Biochemist: The site on this phage protein from Erwinia tracheiphila mixes hydrophobic side chains on strands and helices with charged ones such as Glu9 and Lys89. How does a nanobody cover the greasy surface while accommodating the charges?

The target: MPAKLLMKEILQVTPDSKAELVIWEVDPAVKTSNHKYKYRLAYIVSNTCVVRYDNEAGKGDHKHIGDTEVKTIFTTVQQLLKDFWTDVKIFQR

The starting nanobody, numbered sequentially rather than by an antibody scheme: DVQLQESGGGLVQAGGSLRLSCAASGSIDSFFILGWWRQAPGKEREFVARIIGDGTPDLADSVKGRFTISIDSAENTLALQMNRLKPEDTAVYYCFAMDIGRYWGQGTQVTVSS

Here is the predicted structure of the unmutated complex.
């Protein structure tokens, strides 16, 4: 089943950092997720990804903050985006 | 489907102030990005100010200290307060909202005379 692209955005956050946001609607669902979305949200500082949210590679919904990997709970795309941005702001402090 | 409508533009002398407002047909609190872009004649549309999520506003360097962006949830509007206006601020100002989709208003003209 072809995936439907819902979002593909690159946001320049500072001169040295950006956010790359990719979200697909897929049918059938990703085998390790209980929902119809496949996504990768990345905050990149000077070519190093320091915050990432994804559900790829059979790991289910999770995030990476620096060297730490944490399982996450998916609810909506809107909440996913807000959670991602919250971590980006915290990292920027 | 989301409709955005700007208001508050007009002609003002340099040093003056204007307040732009953007009304949204859907809940303004549901968008991931809300902001203002502007386009002067013969130029590309350029970033002015935005709010991403519930975060601290981000403003272009050229307007920092002079412009303030805010959300009025009760009125379901996005506002841009523009102070100490300069002739180079002359442009059509566009309201922008983004969630899965991208939505632009029709624009409101701001003209700053010297």
């Amino acid at each position: 089943m072809p995936a439907k692209l819902l979002m593909k955005e690159i946001l320049q956050v500072t001169p040295d950092s950006k956010a790359e946001l990719v979200i697909w609607e897929v049918d059938p669902a990703v085998k390790t997720s209980n929902h119809k979305y496949k996504y990768r949200l990345a905050y990149i500082v000077s070519n190093t990804c320091v915050v990432r949210y994804d559900n790829e590679a059979g790991k289910g919904d999770h995030k990476h903050i620096g060297d730490t990997e944490v399982k996450t709970i998916f609810t909506t795309v809107q909440q996913l985006l807000k959670d991602f941005w919250t971590d980006v702001k915290i990292f920027q402090r | 489907d989301v409709q955005l409508q700007e208001s508050g533009g007009g002609l003002v002398q340099a040093g003056g102030s204007l307040r732009l407002s953007c009304a949204a047909s859907g809940s303004i609190d549901s968008f991931f990005i809300l902001g203002w872009w502007r386009q002067a004649p013969g130029k590309e549309r350029e970033f002015v100010a935005r709010i991403i999520g519930d975060g601290t506003p981000d403003l272009a360097d050229s307007v920092k200290g002079r412009f303030t962006i805010s959300i009025d949830s009760a009125e379901n509007t996005l506002a841009l307060q523009m102070n100490r206006l300069k002739p180079e601020d002359t442009a059509v100002y566009y309201c922008f909202a983004m969630d899965i989709g991208r939505y632009w208003g029709q624009g409101t003209q701001v003209t700053v005379s010297s």

Structural biologist: Every structure and binding outcome here is computed, not measured. Each mutant is compared with the parent, the best design so far.

Biochemist: Take T56D with I100L. Binder Thr56 in CDR2 grazes target Lys89, and Ile100 in CDR3 packs against target Leu6.

Structural biologist: The pair is computed to be favorable and becomes the parent. Asp56 makes no steady contact, while Leu100 reaches target Leu6, Met7 and Val77. Leucine's branching may fit that hydrophobic patch better, though neither substitution is tested alone.

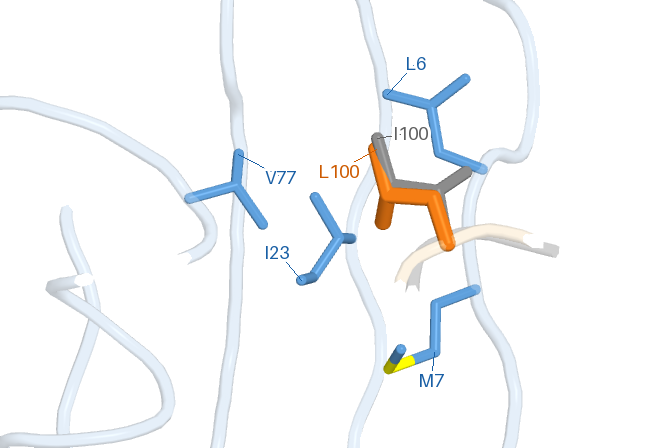
I100L beside target Leu6, Met7, Ile23 and Val77, with the old side chain gray, the new one orange and the target blue. In every panel, a dashed line is a polar contact in that particular model; some don't hold up in repeat predictions, and the text doesn't count them.

Biochemist: What about S30T, F32Y, I52V and G53L? In CDR1, Ser30 brushes target Gln78 and Phe32 packs against Leu21, Leu81 and Trp85. Ile52 rests on that tryptophan with a backbone hydrogen bond, and Gly53 skims it.

Structural biologist: They are predicted to weaken binding sharply. No reliable pose emerges, so blame cannot be assigned, although a hydroxyl at 32 could be costly in such nonpolar surroundings.

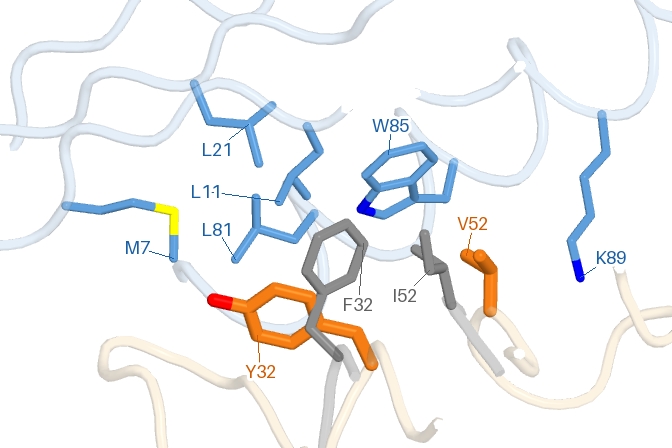
F32Y and I52V with target Leu21, Leu81 and Trp85.

Biochemist: And I52M alone, at that contact with target Trp85?

Structural biologist: It is predicted to be strongly deleterious, and the binder's placement becomes uncertain. Flexible methionine may lack the compact shape that seats isoleucine against the indole.

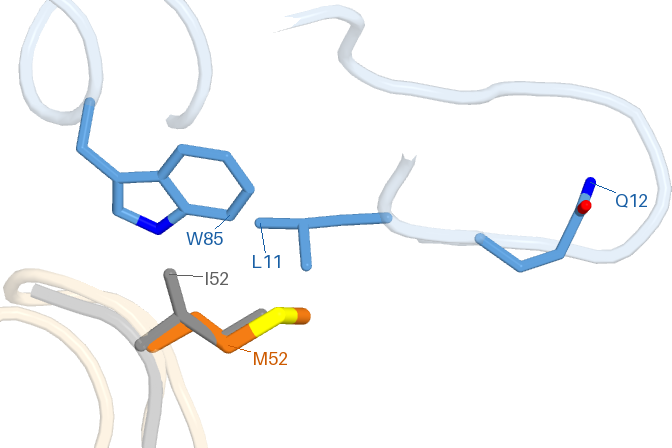
I52M laid onto the parent's pose, near target Leu11, Gln12 and Trp85.

Biochemist: Consider F32I with I33V. Phe32 meets target Leu21, Leu81 and Trp85, and Ile33 meets Leu11.

Structural biologist: This mutant is computed to be unfavorable. Ile32 keeps Leu81 and Trp85 but trades Leu21 for Met7, and Val33 hardly reaches Leu11. Binder Asp54 also loses its salt bridge to target Lys89. The smaller side chains probably underfill the interface.

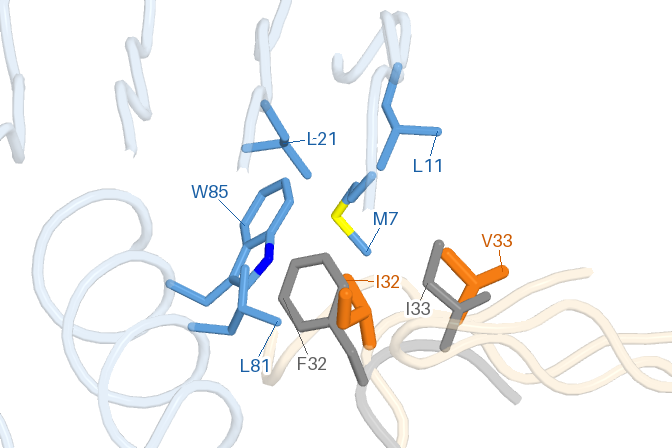
F32I and I33V with target Met7, Leu11, Leu21, Leu81 and Trp85.

Biochemist: Binder Arg50 hydrogen-bonds to the backbone of target Gln12. What does R50H do?

Structural biologist: It is predicted to weaken binding greatly, leaving no dependable pose. Histidine is probably too short to reach that strand.

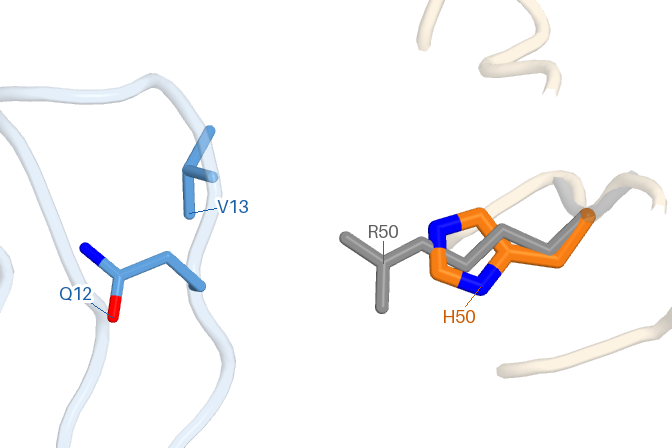
R50H laid onto the parent's pose, near target Gln12 and Val13.

Biochemist: Binder Arg102 forms a salt bridge with target Glu9. How does R102K fare?

Structural biologist: Lysine is predicted to be beneficial and is carried forward. It makes the same salt bridge, so the contacts don't explain the gain.

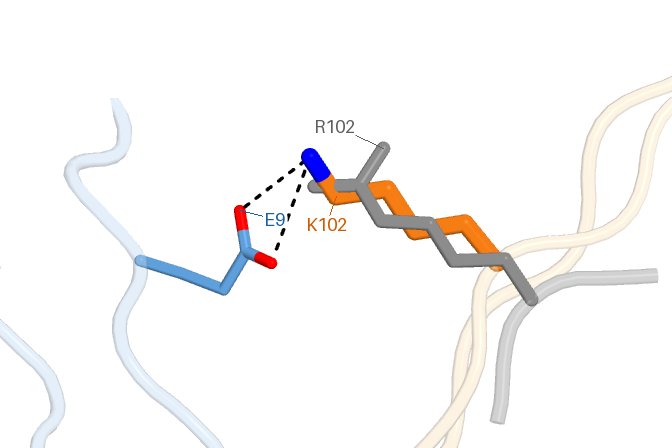
R102K beside target Glu9.

Biochemist: What of G55Y, where the glycine only grazes target Lys89?

Structural biologist: The substitution is computed to be unfavorable. Tyr55 packs against target Trp85, Thr86 and Lys89 and hydrogen-bonds to Thr86, but binder Ile52 loses its backbone bond to Trp85. Perhaps this loop accommodates the ring at a cost.

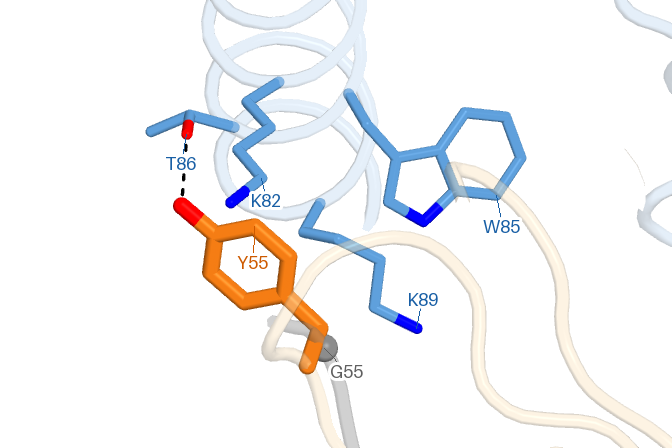
G55Y with target Lys82, Trp85, Thr86 and Lys89.

Biochemist: Suppose I52F replaces the isoleucine that packs against and bonds to target Trp85.

Structural biologist: That is predicted to be highly deleterious. Phe52 still touches Trp85, but the backbone bond goes, and target Met7 passes from binder Leu100 to Met98. The bulkier ring seems to disturb the fit.

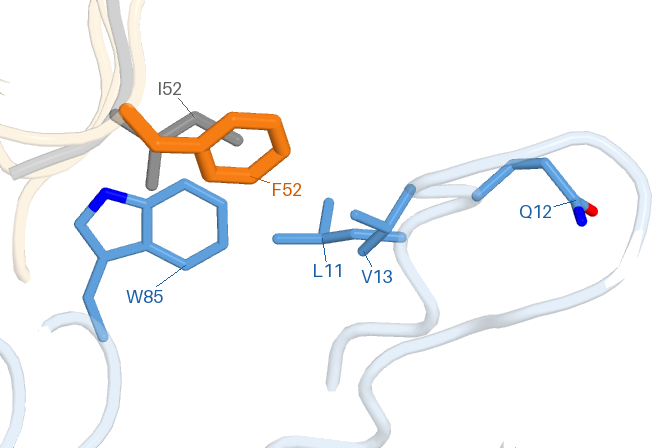
I52F with target Leu11, Gln12, Val13 and Trp85.

Biochemist: Now F32W, D58I, D99M and L100K. Phe32 sits on target Leu21, Leu81 and Trp85, Asp58 has no steady partner, Asp99 brushes Met7, and Leu100 covers Leu6 and Met7.

Structural biologist: Together they are predicted to weaken binding. The pose shifts, moving Trp32 onto target Leu6, Met7, Val77 and Leu81. Ile58 takes over target Leu11 from Ile33, and Met99 finds no lasting contact. Lys100 pairs with target Glu25 but lies near the like-charged Lys36, while Arg50 loses its bond to Gln12. The new contacts apparently fail to repay those lost.

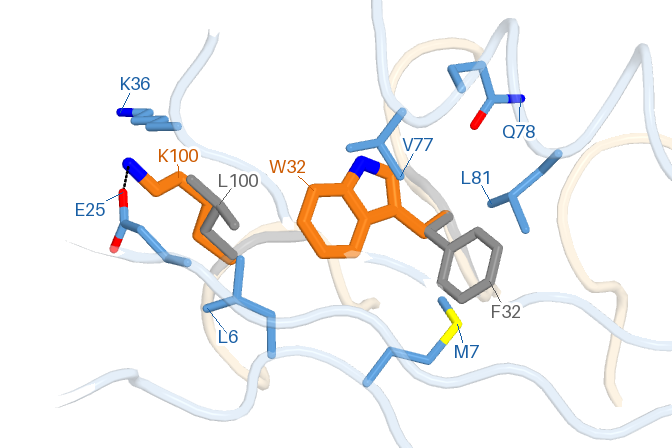
F32W and L100K, with the old binder laid onto the new pose, near target Leu6, Met7, Glu25, Lys36, Val77 and Leu81.

Biochemist: And K102Y, at the salt bridge to target Glu9?

Structural biologist: Tyrosine is computed to be very unfavorable, with no convincing pose. Lysine and arginine both pair with that carboxylate, so the positive charge probably matters.

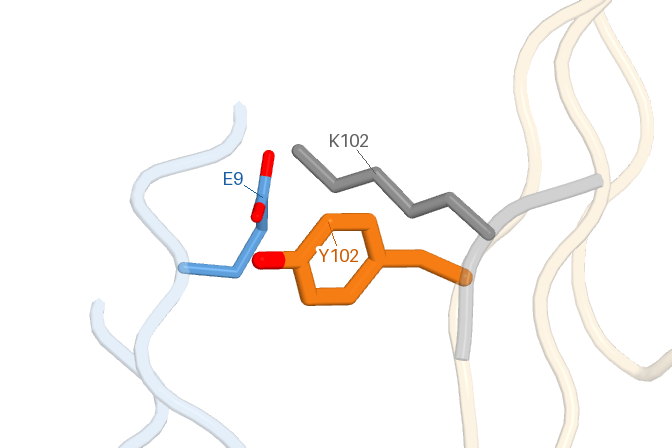
K102Y beside target Glu9.

Biochemist: Binder Asp99 makes only glancing contact with target Met7. What happens with D99L?

Structural biologist: It is predicted to strengthen binding, giving a new parent. Leu99 packs against target Gln78, and binder Asp29 gains a backbone hydrogen bond to the same residue. Replacing an unpaired carboxylate may make this surface cheaper to bury.

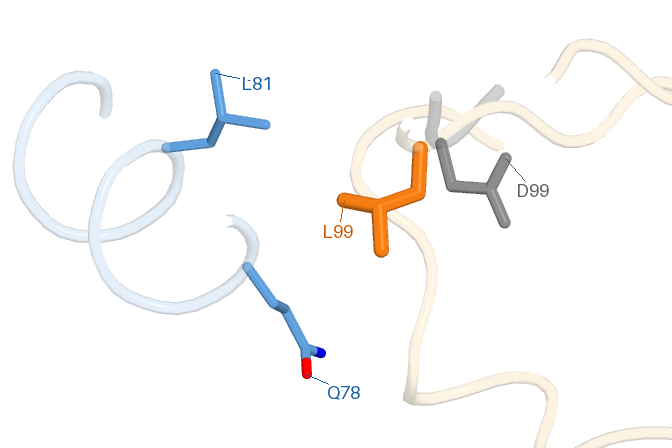
D99L with target Gln78 and Leu81.

Biochemist: Take D29N, I33L, G53L and G55T. Asp29 has that bond to target Gln78, Ile33 lies on Leu11, both glycines skim Trp85, and Gly55 also brushes Lys89.

Structural biologist: The set is predicted to be severely deleterious. Asn29 and Leu33 keep the old contacts, Leu53 meets target Lys82, and Thr55 meets Trp85 and Lys89. Binder Phe32 gains Leu11, while Ile52 loses its backbone bond. Leucine may crowd position 53, but nothing isolates it.

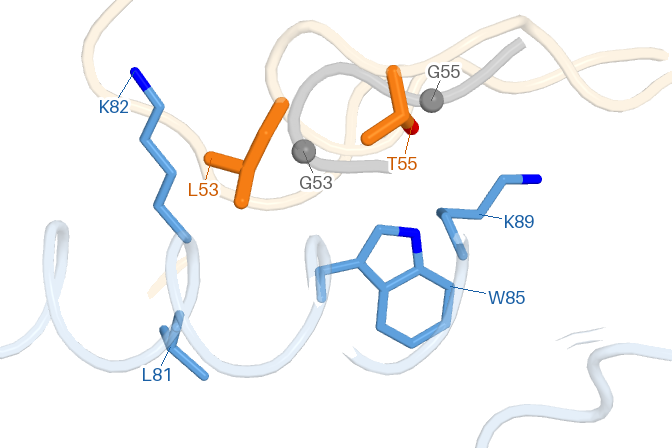
G53L and G55T with target Leu81, Lys82, Trp85 and Lys89.

Biochemist: What about L100R? Here the leucine packs against target Leu6 and Val77.

Structural biologist: Arginine is predicted to weaken binding substantially. It hydrogen-bonds to target Tyr37 and gives up that packing. As with the earlier lysine, a charge seems a poor exchange for hydrophobic contact.

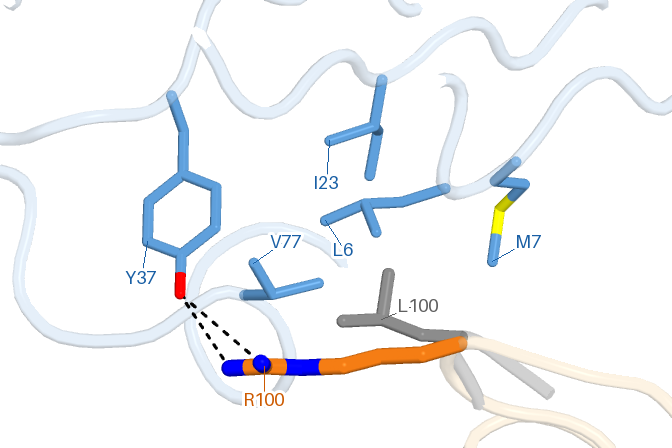
L100R with target Leu6, Met7, Tyr37 and Val77.

Biochemist: Consider I33L, G53A, D54N and G55Y. Ile33 touches target Leu11, the glycines lie lightly against Trp85, Gly55 also grazes Lys89, and Asp54 has a backbone hydrogen bond to that lysine.

Structural biologist: This combination is computed to be favorable and becomes the parent. Leu33 keeps Leu11, Ala53 packs against target Lys82 and Trp85, and Asn54 has no steady partner. Tyr55 again covers Trp85, Thr86 and Lys89 and bonds to Thr86. Ile52 loses its backbone bond here too, so that loss alone cannot explain the earlier setbacks. Tyrosine's value seems to depend on context, perhaps on its altered neighbors.

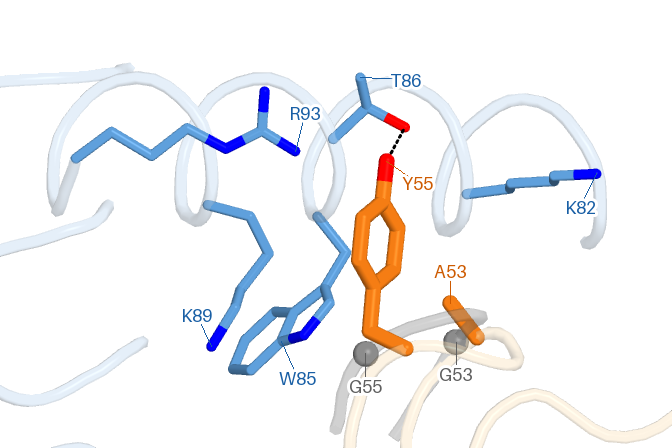
G55Y and G53A with target Lys82, Trp85, Thr86 and Lys89.

Biochemist: And L99H, where the leucine rests on target Gln78?

Structural biologist: It is predicted to be neutral, so the parent stays. His99 touches target Val77 as well as Gln78, but binder Ser30 loses a backbone bond to Gln78 and Ala53 leaves Lys82. Gains and losses may cancel.

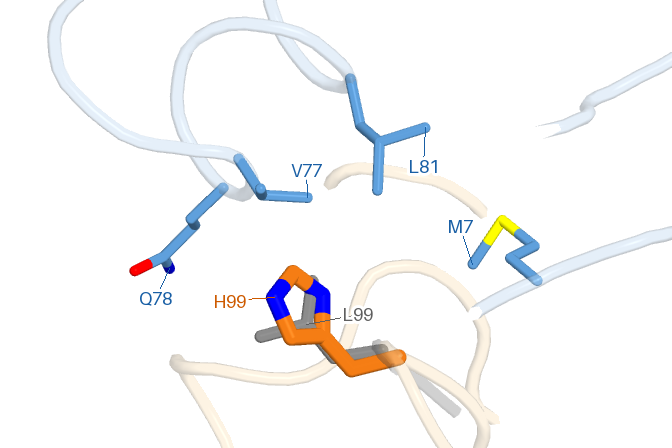
L99H with target Met7, Val77, Gln78 and Leu81.

Biochemist: What of F32V with K102R? Phe32 spans target Leu21, Leu81 and Trp85, and Lys102 pairs with Glu9.

Structural biologist: The pair is computed to be strongly unfavorable. Arg102 keeps the salt bridge, but Val32 retains only Leu81. Binder Asp29 and Ser30 lose their bonds to Gln78, and Tyr55 loses its bond to Thr86 while gaining target Val13. The missing ring is a likely cause, though arginine also trailed lysine earlier.

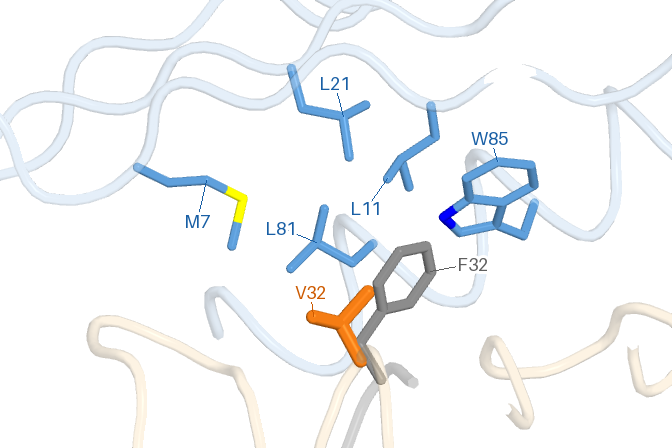
F32V with target Leu11, Leu21, Leu81 and Trp85.

Biochemist: Which design comes out best?

Structural biologist: The one carrying I33L, G53A, D54N, G55Y, T56D, D99L, I100L and R102K. Its modelled interface is confident, and it is predicted to bind far better than the start.

Its sequence: DVQLQESGGGLVQAGGSLRLSCAASGSIDSFFLLGWWRQAPGKEREFVARIIANYDPDLADSVKGRFTISIDSAENTLALQMNRLKPEDTAVYYCFAMLLGKYWGQGTQVTVSS

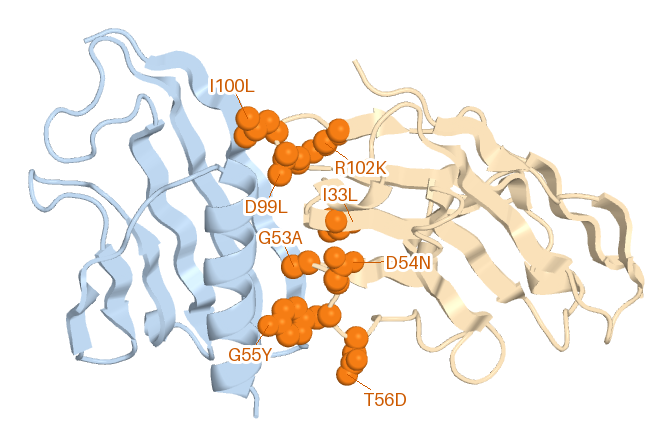
The final complex, with the target pale blue, the binder pale orange and side chains that differ from the start as orange spheres.

Biochemist: So what does this target want from a binder?

Structural biologist: The predictions favor a closely fitted hydrophobic center: binder Phe32 on target Leu21, Leu81 and Trp85, Ile52 on Trp85, leucine or isoleucine at 33 on Leu11, and Leu100 on Leu6 and Val77. Around it they favor Arg50 reaching the Gln12 backbone, a cation at 102, preferably lysine, facing Glu9, and leucine or histidine at 99 against Gln78. Tyr55 on the Trp85 helix is favored only in the mutant that also brings Leu33, Ala53 and Asn54.

They argue against methionine or phenylalanine at 52, shortening Arg50, a positive charge at 100, or losing the charge at 102. Every mutant replacing Phe32 or placing leucine at 53 also fares worse, though always alongside other substitutions.